The target was a bacterial DUF1579 domain-containing protein.

Target sequence: MTHTFLLEEGTWSARGFLVDNDGVRNPVEGQVTTTHAEDQWMHEGYMRVLAFPPVELSSIYEIVPFHEGSDITQWKSVNPVLGELSGTFTLVDDSILSVYHSPDGTYVGTEYLRKVSPDVYQNRGVLTSSANRVSSWCVELIRTKSGS

Starting minibinder sequence: GAISKREMYDKIMEYLRDMYRETTDPEKRRKVEEIMREAERLYNRIDNLNDFIRSLYYYPLVNYPDDGFDDLKYLIGSGMYHFPF

Backbone model:
């Protein structure tokens, strides 16, 4: 199955919720943009957690481009609390799966991005530390701009 | 589990000390010192990690909304939500 999220340049709105480490659910909204440079794909944006007060988080992912014939690639993203996260994106039929870890392996996360249509993905994920869920999220991604 | 209150406090204080050293604006230095004092006060008064970082997040948001503390807010918020999206 072909994918549009990450695999094509574009801008996507995000909307859903996050459950924090106290089990409190908060709505989230945000925007992410994927761009493809010659030797590196970038995926960057913001998410706003709609608690009181609202909290805005940003992210920048550096993605190794999928090589022709490959269904897996690697990515890195620096998080100010979790450190430099390292992970993979694996294409599995209608889904993009990711598994990642913090530098010392203390934090391990997994998520999927399921294609609903060329312009709609469902994202669900969980971040764990050996004994406990740290956070989990349920997000819908809707394409707002196609890239070139 | 989640990052501890001590670890989060240490990260915040290290960031603030770096900011203090890097700015040449005396007024911004004074504001950084005020935030450091507030962080210590809240750390000693509040046991729960999320309550601590929410209270500290609110302080520069309300008191210094336009003073270039966006990266600090990002650090503090990341400690609350652990959301690597």
């Amino acid at each position: 199955m072909t994918h549009t999220f990450l695999l094509e340049e574009g801008t996507w709105s995000a909307r859903g919720f996050l459950v924090d480490n106290d089990g409190v659910r908060n709505p989230v909204e945000g925007q992410v943009t994927t761009t493809h440079a010659e030797d590196q794909w970038m995926h960057e944006g913001y998410m706003r957690v709609l608690a009181f007060p609202p909290v805005e988080l940003s992210s920048i992912y550096e993605i190794v481009p999928f090589h022709e014939g490959s269904d897996i690639t690697q990515w890195k993203s620096v998080n100010p609390v979790l450190g430099e996260l390292s992970g993979t994106f694996t294409l599995v039929d209608d889904s993009i799966l990711s598994v990642y870890h913090s530098p010392d392996g203390t934090y391990v996360g997994t998520e999927y991005l399921r294609k609903v249509s060329p312009d709609v993905y469902q994202n669900r994920g969980v971040l764990t530390s050996s004994a406990n869920r740290v956070s989990s999220w349920c997000v819908e991604l809707i394409r707002t701009k196609s890239g070139s | 589990g989640a990052i501890s209150k001590r670890e989060m406090y240490d990260k915040i204080m290290e960031y603030l000390r770096d900011m203090y050293r890097e700015t040449t604006d005396p007024e911004k230095r004074r504001k950084v010192e005020e935030i450091m004092r507030e962080a210590e006060r809240l750390y000693n008064r509040i046991d729960n990690l999320n309550d601590f970082i929410r209270s500290l997040y609110y302080y520069p948001l309300v008191n210094y909304p336009d003073d270039g503390f966006d990266d600090l807010k990002y650090l503090i918020g990341s400690g609350m939500y652990h959301f690597p999206f």

All structures and binding outcomes described here were computational predictions, and none was measured.

## Step 1: Binder position 74

Tyr74→Glu, in helix 4, was predicted to be helpful and was carried forward. Both side chains lay against target strand residues Leu57 and Ser58 and hydrogen-bonded to the Ser58 backbone, but only tyrosine reached target Pro80. A flexible, polar side chain may have suited this exposed stretch of strand better than a ring.

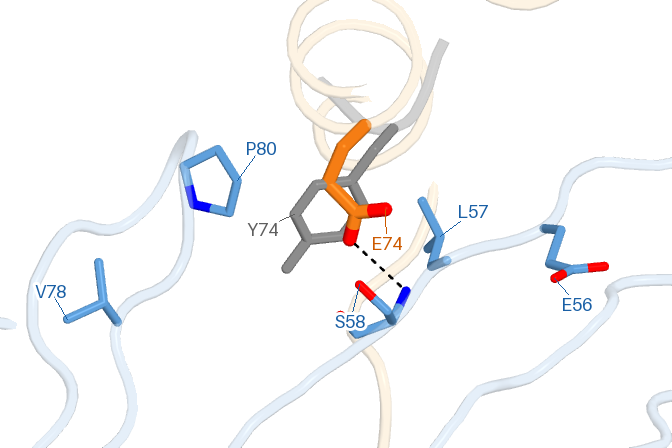
Tyr74→Glu beside target Leu57, Ser58 and Pro80, with the old side chain gray, the new one orange and target residues blue. These views use one predicted model apiece and draw its polar contacts as dashes; the text follows the consensus of the predictions, so the two can differ.

## Step 2: Binder positions 81 and 85

Tyr81→Leu and Phe85→Tyr, both in the C-terminal tail, were together disfavored by the calculation and discarded. Tyr81 had contacted target Leu18, Val49 and Val55 and hydrogen-bonded to Asn26, whereas leucine moved to target Val81, Leu82 and Val134. Tyr85 kept most of phenylalanine's hydrophobic partners and added hydrogen bonds. Leaving the Tyr81 patch may have been costly, but the two effects could not be separated.

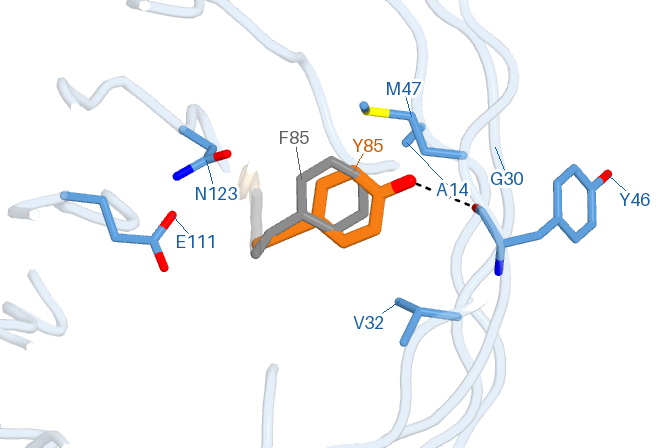
Phe85→Tyr near target Ala14, Val32, Tyr46 and Glu111.

## Step 3: Binder position 2

Ala2→Gly, near the N-terminus, was predicted to be harmful and was dropped. Alanine had only grazed target Asn21, Tyr107, Ser129 and Val134, while glycine formed a backbone hydrogen bond to Ser129. Contacts also shifted in the binder's tail. Added flexibility was a possible cause, though the local contacts gave no clear explanation.

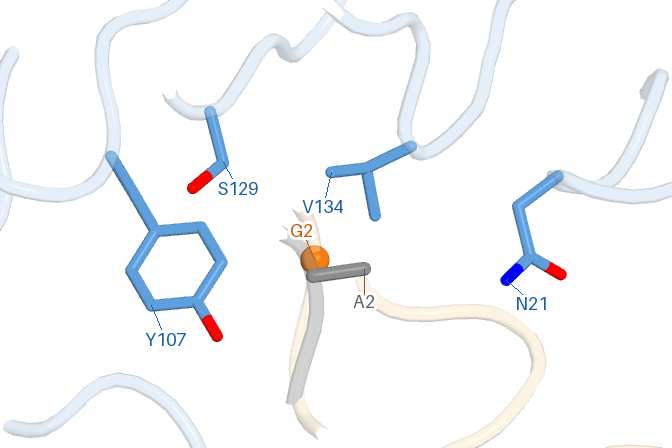
Ala2→Gly near target Asn21, Tyr107, Ser129 and Val134.

## Step 4: Binder position 50

Asn50→Tyr, in helix 3, was predicted to be severely damaging and was rejected. Asparagine had hydrogen-bonded to target Asp20, Asn21 and Asp22, and the variant could not be placed reliably on the target. A bulky ring probably could not replace the compact amide at this polar turn.

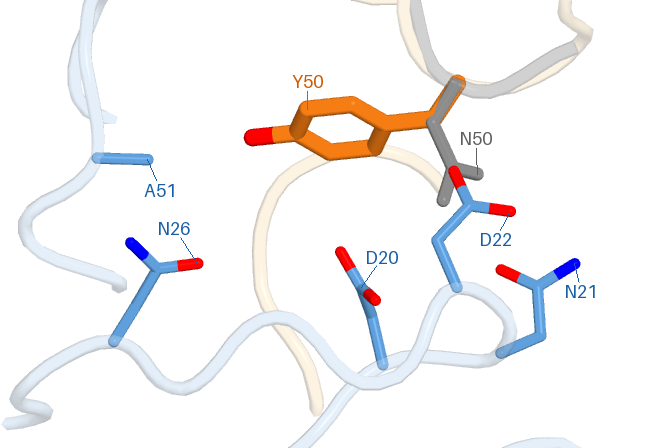
Asn50→Tyr near target Asp20, Asn21 and Asp22, with the variant overlaid on the earlier pose.

## Step 5: Binder position 78

The calculation strongly disfavored Ser78→Val, in helix 4, so serine stayed. It had nestled against target loop residues Pro80 and Val81, and with valine the binding mode became uncertain. A β-branched side chain may have crowded this close approach or strained the helix.

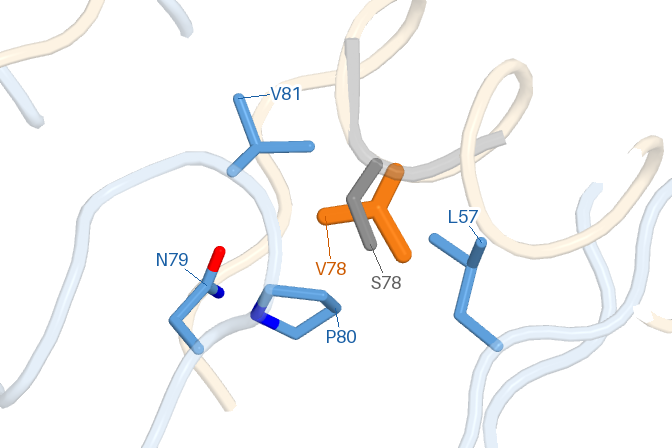
Ser78→Val beside target Pro80 and Val81.

## Step 6: Binder position 61

Leu61→Tyr, in helix 3, was predicted to be advantageous and joined Glu74 in the best design so far. Leucine had made no consistent target contact, whereas tyrosine rested on target Pro53 and Pro54. Binder Tyr57 also gained a hydrogen bond to the Pro54 backbone, although binder Asn48 lost one to target Asp22. Aromatic rings stack well on proline, which plausibly explained the gain.

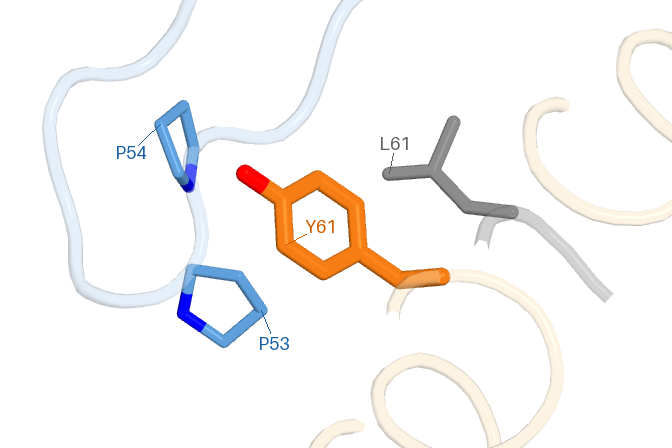
Leu61→Tyr beside target Pro53 and Pro54.

## Step 7: Binder position 82

His82→Pro, in the tail, was disfavored by the calculation and not retained. Histidine had contacted target Leu127 and Trp137; proline instead met Val134, with a backbone hydrogen bond to Ser135. Binder Phe83 gained target Leu18 and Trp137 but lost Val32, and binder Asn50 and Glu74 lost some packing. This mixed exchange did not clearly explain the decline.

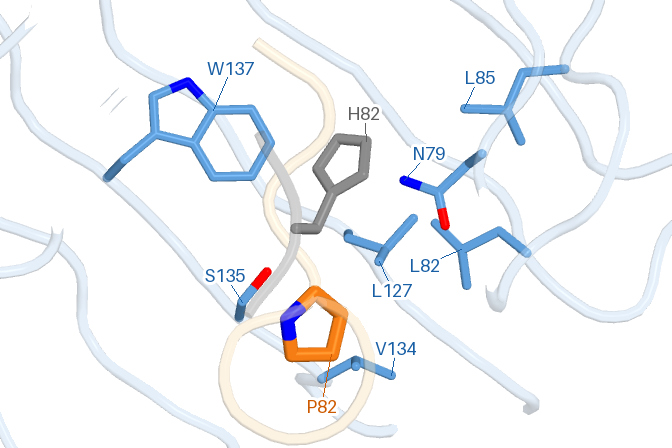
His82→Pro near target Leu127, Val134, Ser135 and Trp137.

## Step 8: Binder position 74

The reversion Glu74→Tyr was predicted to be harmful, and glutamate was kept. Tyrosine regained target Pro80 and preserved the hydrogen bond to the Ser58 backbone, but lacked the bond that glutamate now made to the serine's side chain. That polar contact appeared to be worth more than the extra packing.

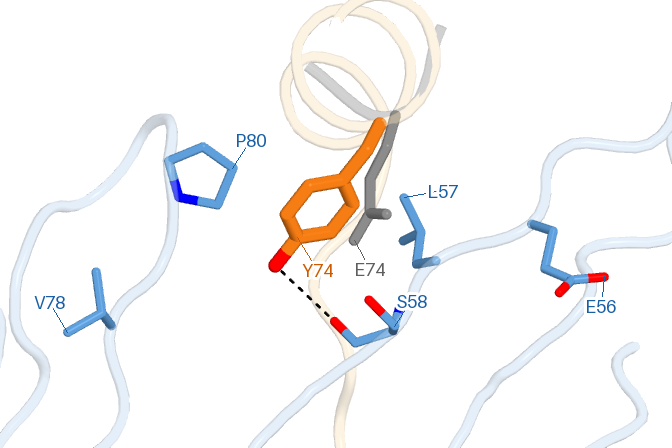
Glu74→Tyr beside target Leu57, Ser58 and Pro80.

## Step 9: Binder positions 74 and 85

Combining Glu74→Leu with Phe85→Tyr was predicted to be highly damaging, and neither was kept. Glu74 had hydrogen-bonded to target Ser58, and Phe85 in this model had lain among target Phe5, His43, Tyr61 and Leu113. The variant had no dependable modelled position. Leucine's inability to make those bonds, an added hydroxyl in a largely hydrophobic site, or both could have been responsible.

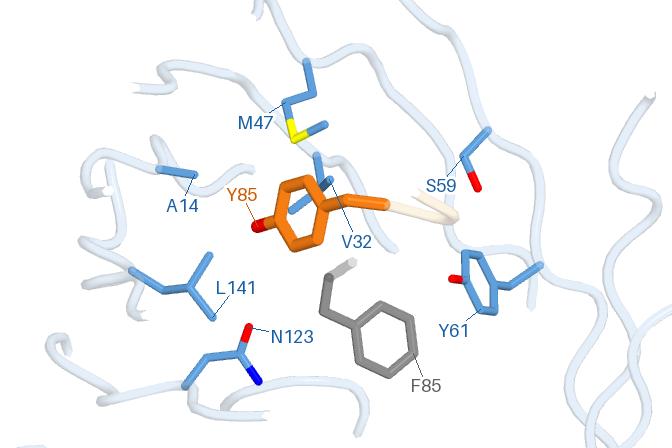
Phe85→Tyr near target Val32, Met47 and Tyr61, with the variant overlaid on the earlier pose.

## Step 10: Binder positions 50 and 81

Asn50→Met together with Tyr81→His was strongly disfavored by the calculation and set aside. Methionine lost the hydrogen bonds to target Asn21 and Asp22 and merely brushed that turn. Histidine kept target Val49 and Val55 but lost Leu18. Either loss could have mattered, and a new salt bridge from binder Arg54 to target Asp20 did not offset them.

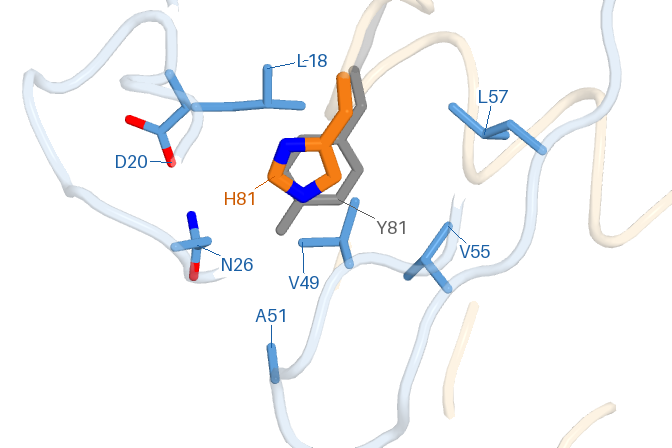
Tyr81→His near target Leu18, Val49 and Val55.

## Step 11: Binder position 85

Phe85→Val was predicted to be very harmful and was discarded. Valine lost phenylalanine's packing with target Phe5, His43, Tyr61 and Leu113, making instead a contact with Glu111 and a backbone hydrogen bond to Tyr61. Binder Phe83 and Ile3 also lost contacts. Valine was probably too small to anchor the tail.

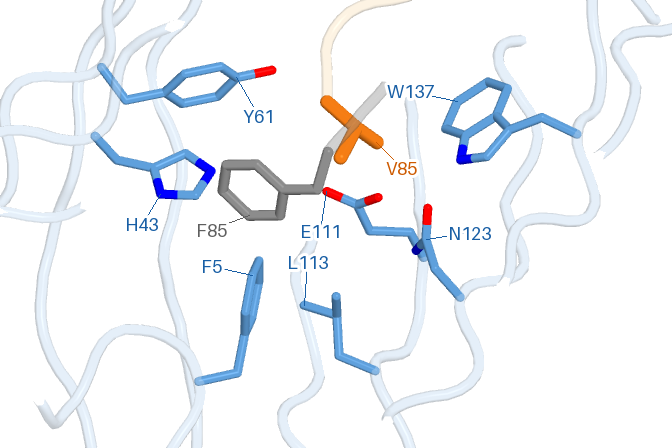
Phe85→Val near target Phe5, His43, Tyr61 and Glu111.

## Step 12: Binder positions 80 and 82

Met80→Leu, in helix 4, paired with His82→Pro was favored by the calculation, and both entered the best design so far. Leucine, like methionine, only skimmed target Asp20. Proline traded target Leu127 and Trp137 for Leu82, Val134 and a backbone hydrogen bond to Ser135. Binder Phe83 again shifted toward target Leu18 and Trp137, and binder Pro84 gained target Leu82. Since proline alone had been disfavored, leucine may have helped the rearranged tail settle, although its own contacts did not show how.

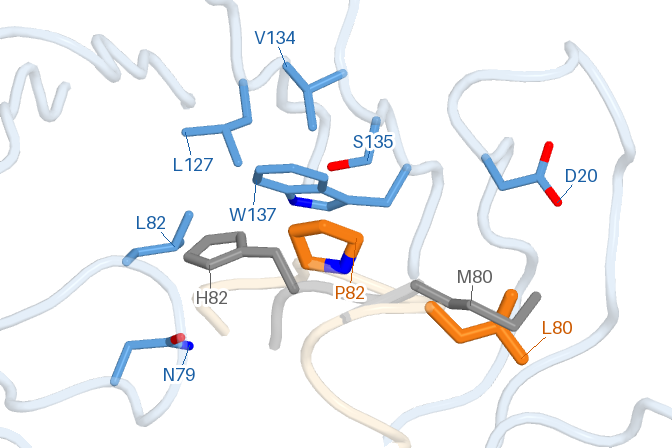
Met80→Leu and His82→Pro near target Asp20, Leu82, Val134 and Ser135.

## Step 13: Binder position 54

Arg54→Ile, in helix 3, was predicted to be severely damaging and was rejected. Both residues made only glancing contact with target Phe52 and Pro53, and arginine also approached Asp20. Such faint contacts hardly explained so large an effect, but losing a positive charge near the acidic turn may have contributed.

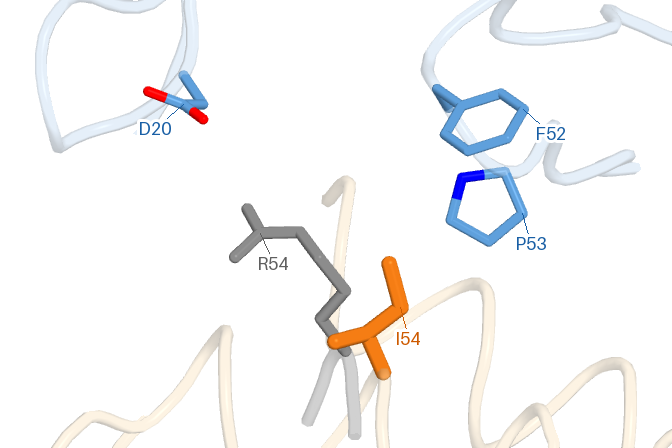
Arg54→Ile near target Asp20, Phe52 and Pro53.

## Step 14: Binder position 1

Gly1→Ser was predicted to be harmless but brought no clear gain, so glycine remained. Both residues sat loosely beside target Thr106, Ser129 and Ser130, suggesting that the chain end had room for a small side chain without needing one.

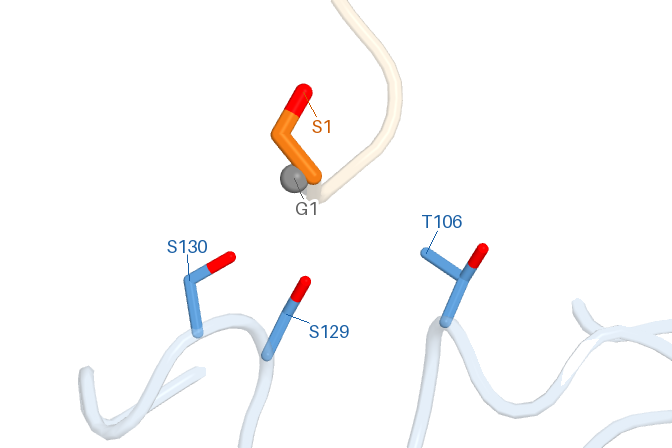
Gly1→Ser near target Thr106, Ser129 and Ser130.

## Step 15: Binder position 66

The calculation strongly disfavored Asp66→Arg, in a binder loop, and it was dropped. Neither residue consistently touched the target, yet binder Tyr61 lost its packing on target Pro53 and Pro54, and binder Tyr57 lost its hydrogen bond to Pro54. The charge reversal may have acted indirectly by displacing the end of helix 3.

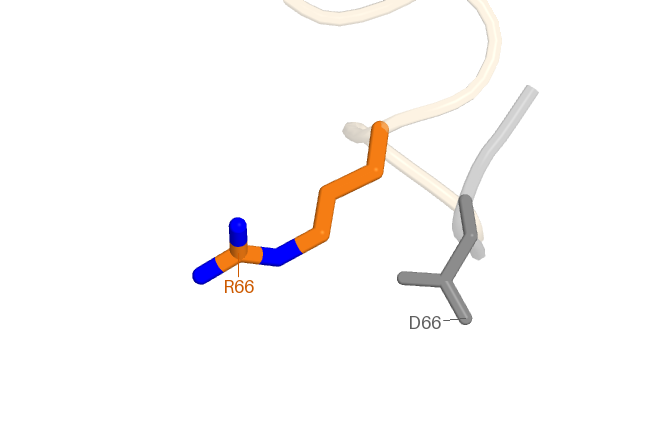
Asp66→Arg with the old binder overlaid on the new pose and no target residue close enough to be drawn.

## Step 16: Binder positions 74 and 85

Glu74→Lys with Phe85→Tyr was predicted to be highly damaging and was not adopted. Lysine lost the hydrogen bonds to target Ser58. Phe85, here modelled across target Val32, Gly45 to Met47 and Leu57 to Ser59, gave way to a tyrosine that held only Met47 and a backbone hydrogen bond to Ser59. Binder Pro84 also lost target Leu82 and Leu127. Either mutation could have driven the decline.

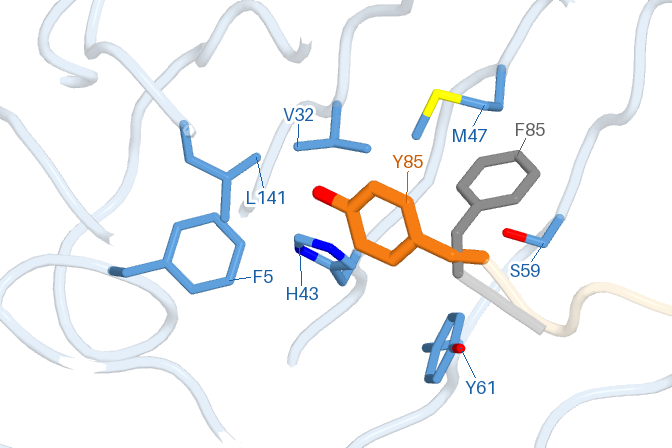
Phe85→Tyr near target Val32, Met47 and Ser59.

## Final design and target preferences

The best design overall came from step 12 and carried Leu61→Tyr, Tyr74→Glu, Met80→Leu and His82→Pro. It was predicted to bind far better than the starting design, with a confidently modelled interface.

Final sequence: GAISKREMYDKIMEYLRDMYRETTDPEKRRKVEEIMREAERLYNRIDNLNDFIRSLYYYPYVNYPDDGFDDLKELIGSGLYPFPF

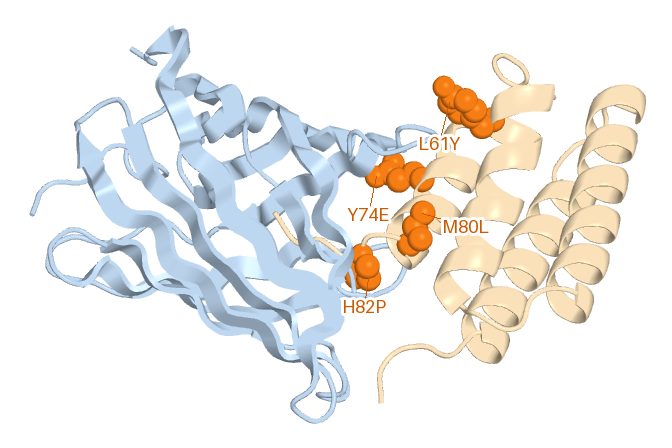
The final complex, with the target pale blue, the binder pale orange and side chains that differ from the start as orange spheres.

The predictions favored a hydrophobic, aromatic-rich binder tail spread over the target's strands. Binder Tyr81 covered target Leu18, Val49 and Val55, binder Phe83 met target Leu18, Met47 and Trp137, and binder Pro84 reached target Leu127 and Trp137. Position 85 preferred a large aromatic residue to valine, although its modelled partners varied; tyrosine there appeared only in disfavored pairs. Binder Pro82 was favored only alongside Leu80.

Around the tail, the calculation favored binder tyrosines at the target's Pro53–Pro54 loop, notably at position 61, with Tyr57 and Tyr58 alongside. It also favored binder Asn50 at the target's Asn21–Asp22 turn, binder Glu74 hydrogen-bonding to target Ser58, and a small residue at binder position 78 against target Pro80 and Val81.

Changes predicted to be worth avoiding included added bulk at binder positions 50 and 78, a smaller side chain at 85 and glycine at 2. Binder Arg54 and Asp66 were also best left in place, despite making little or no direct contact with the target.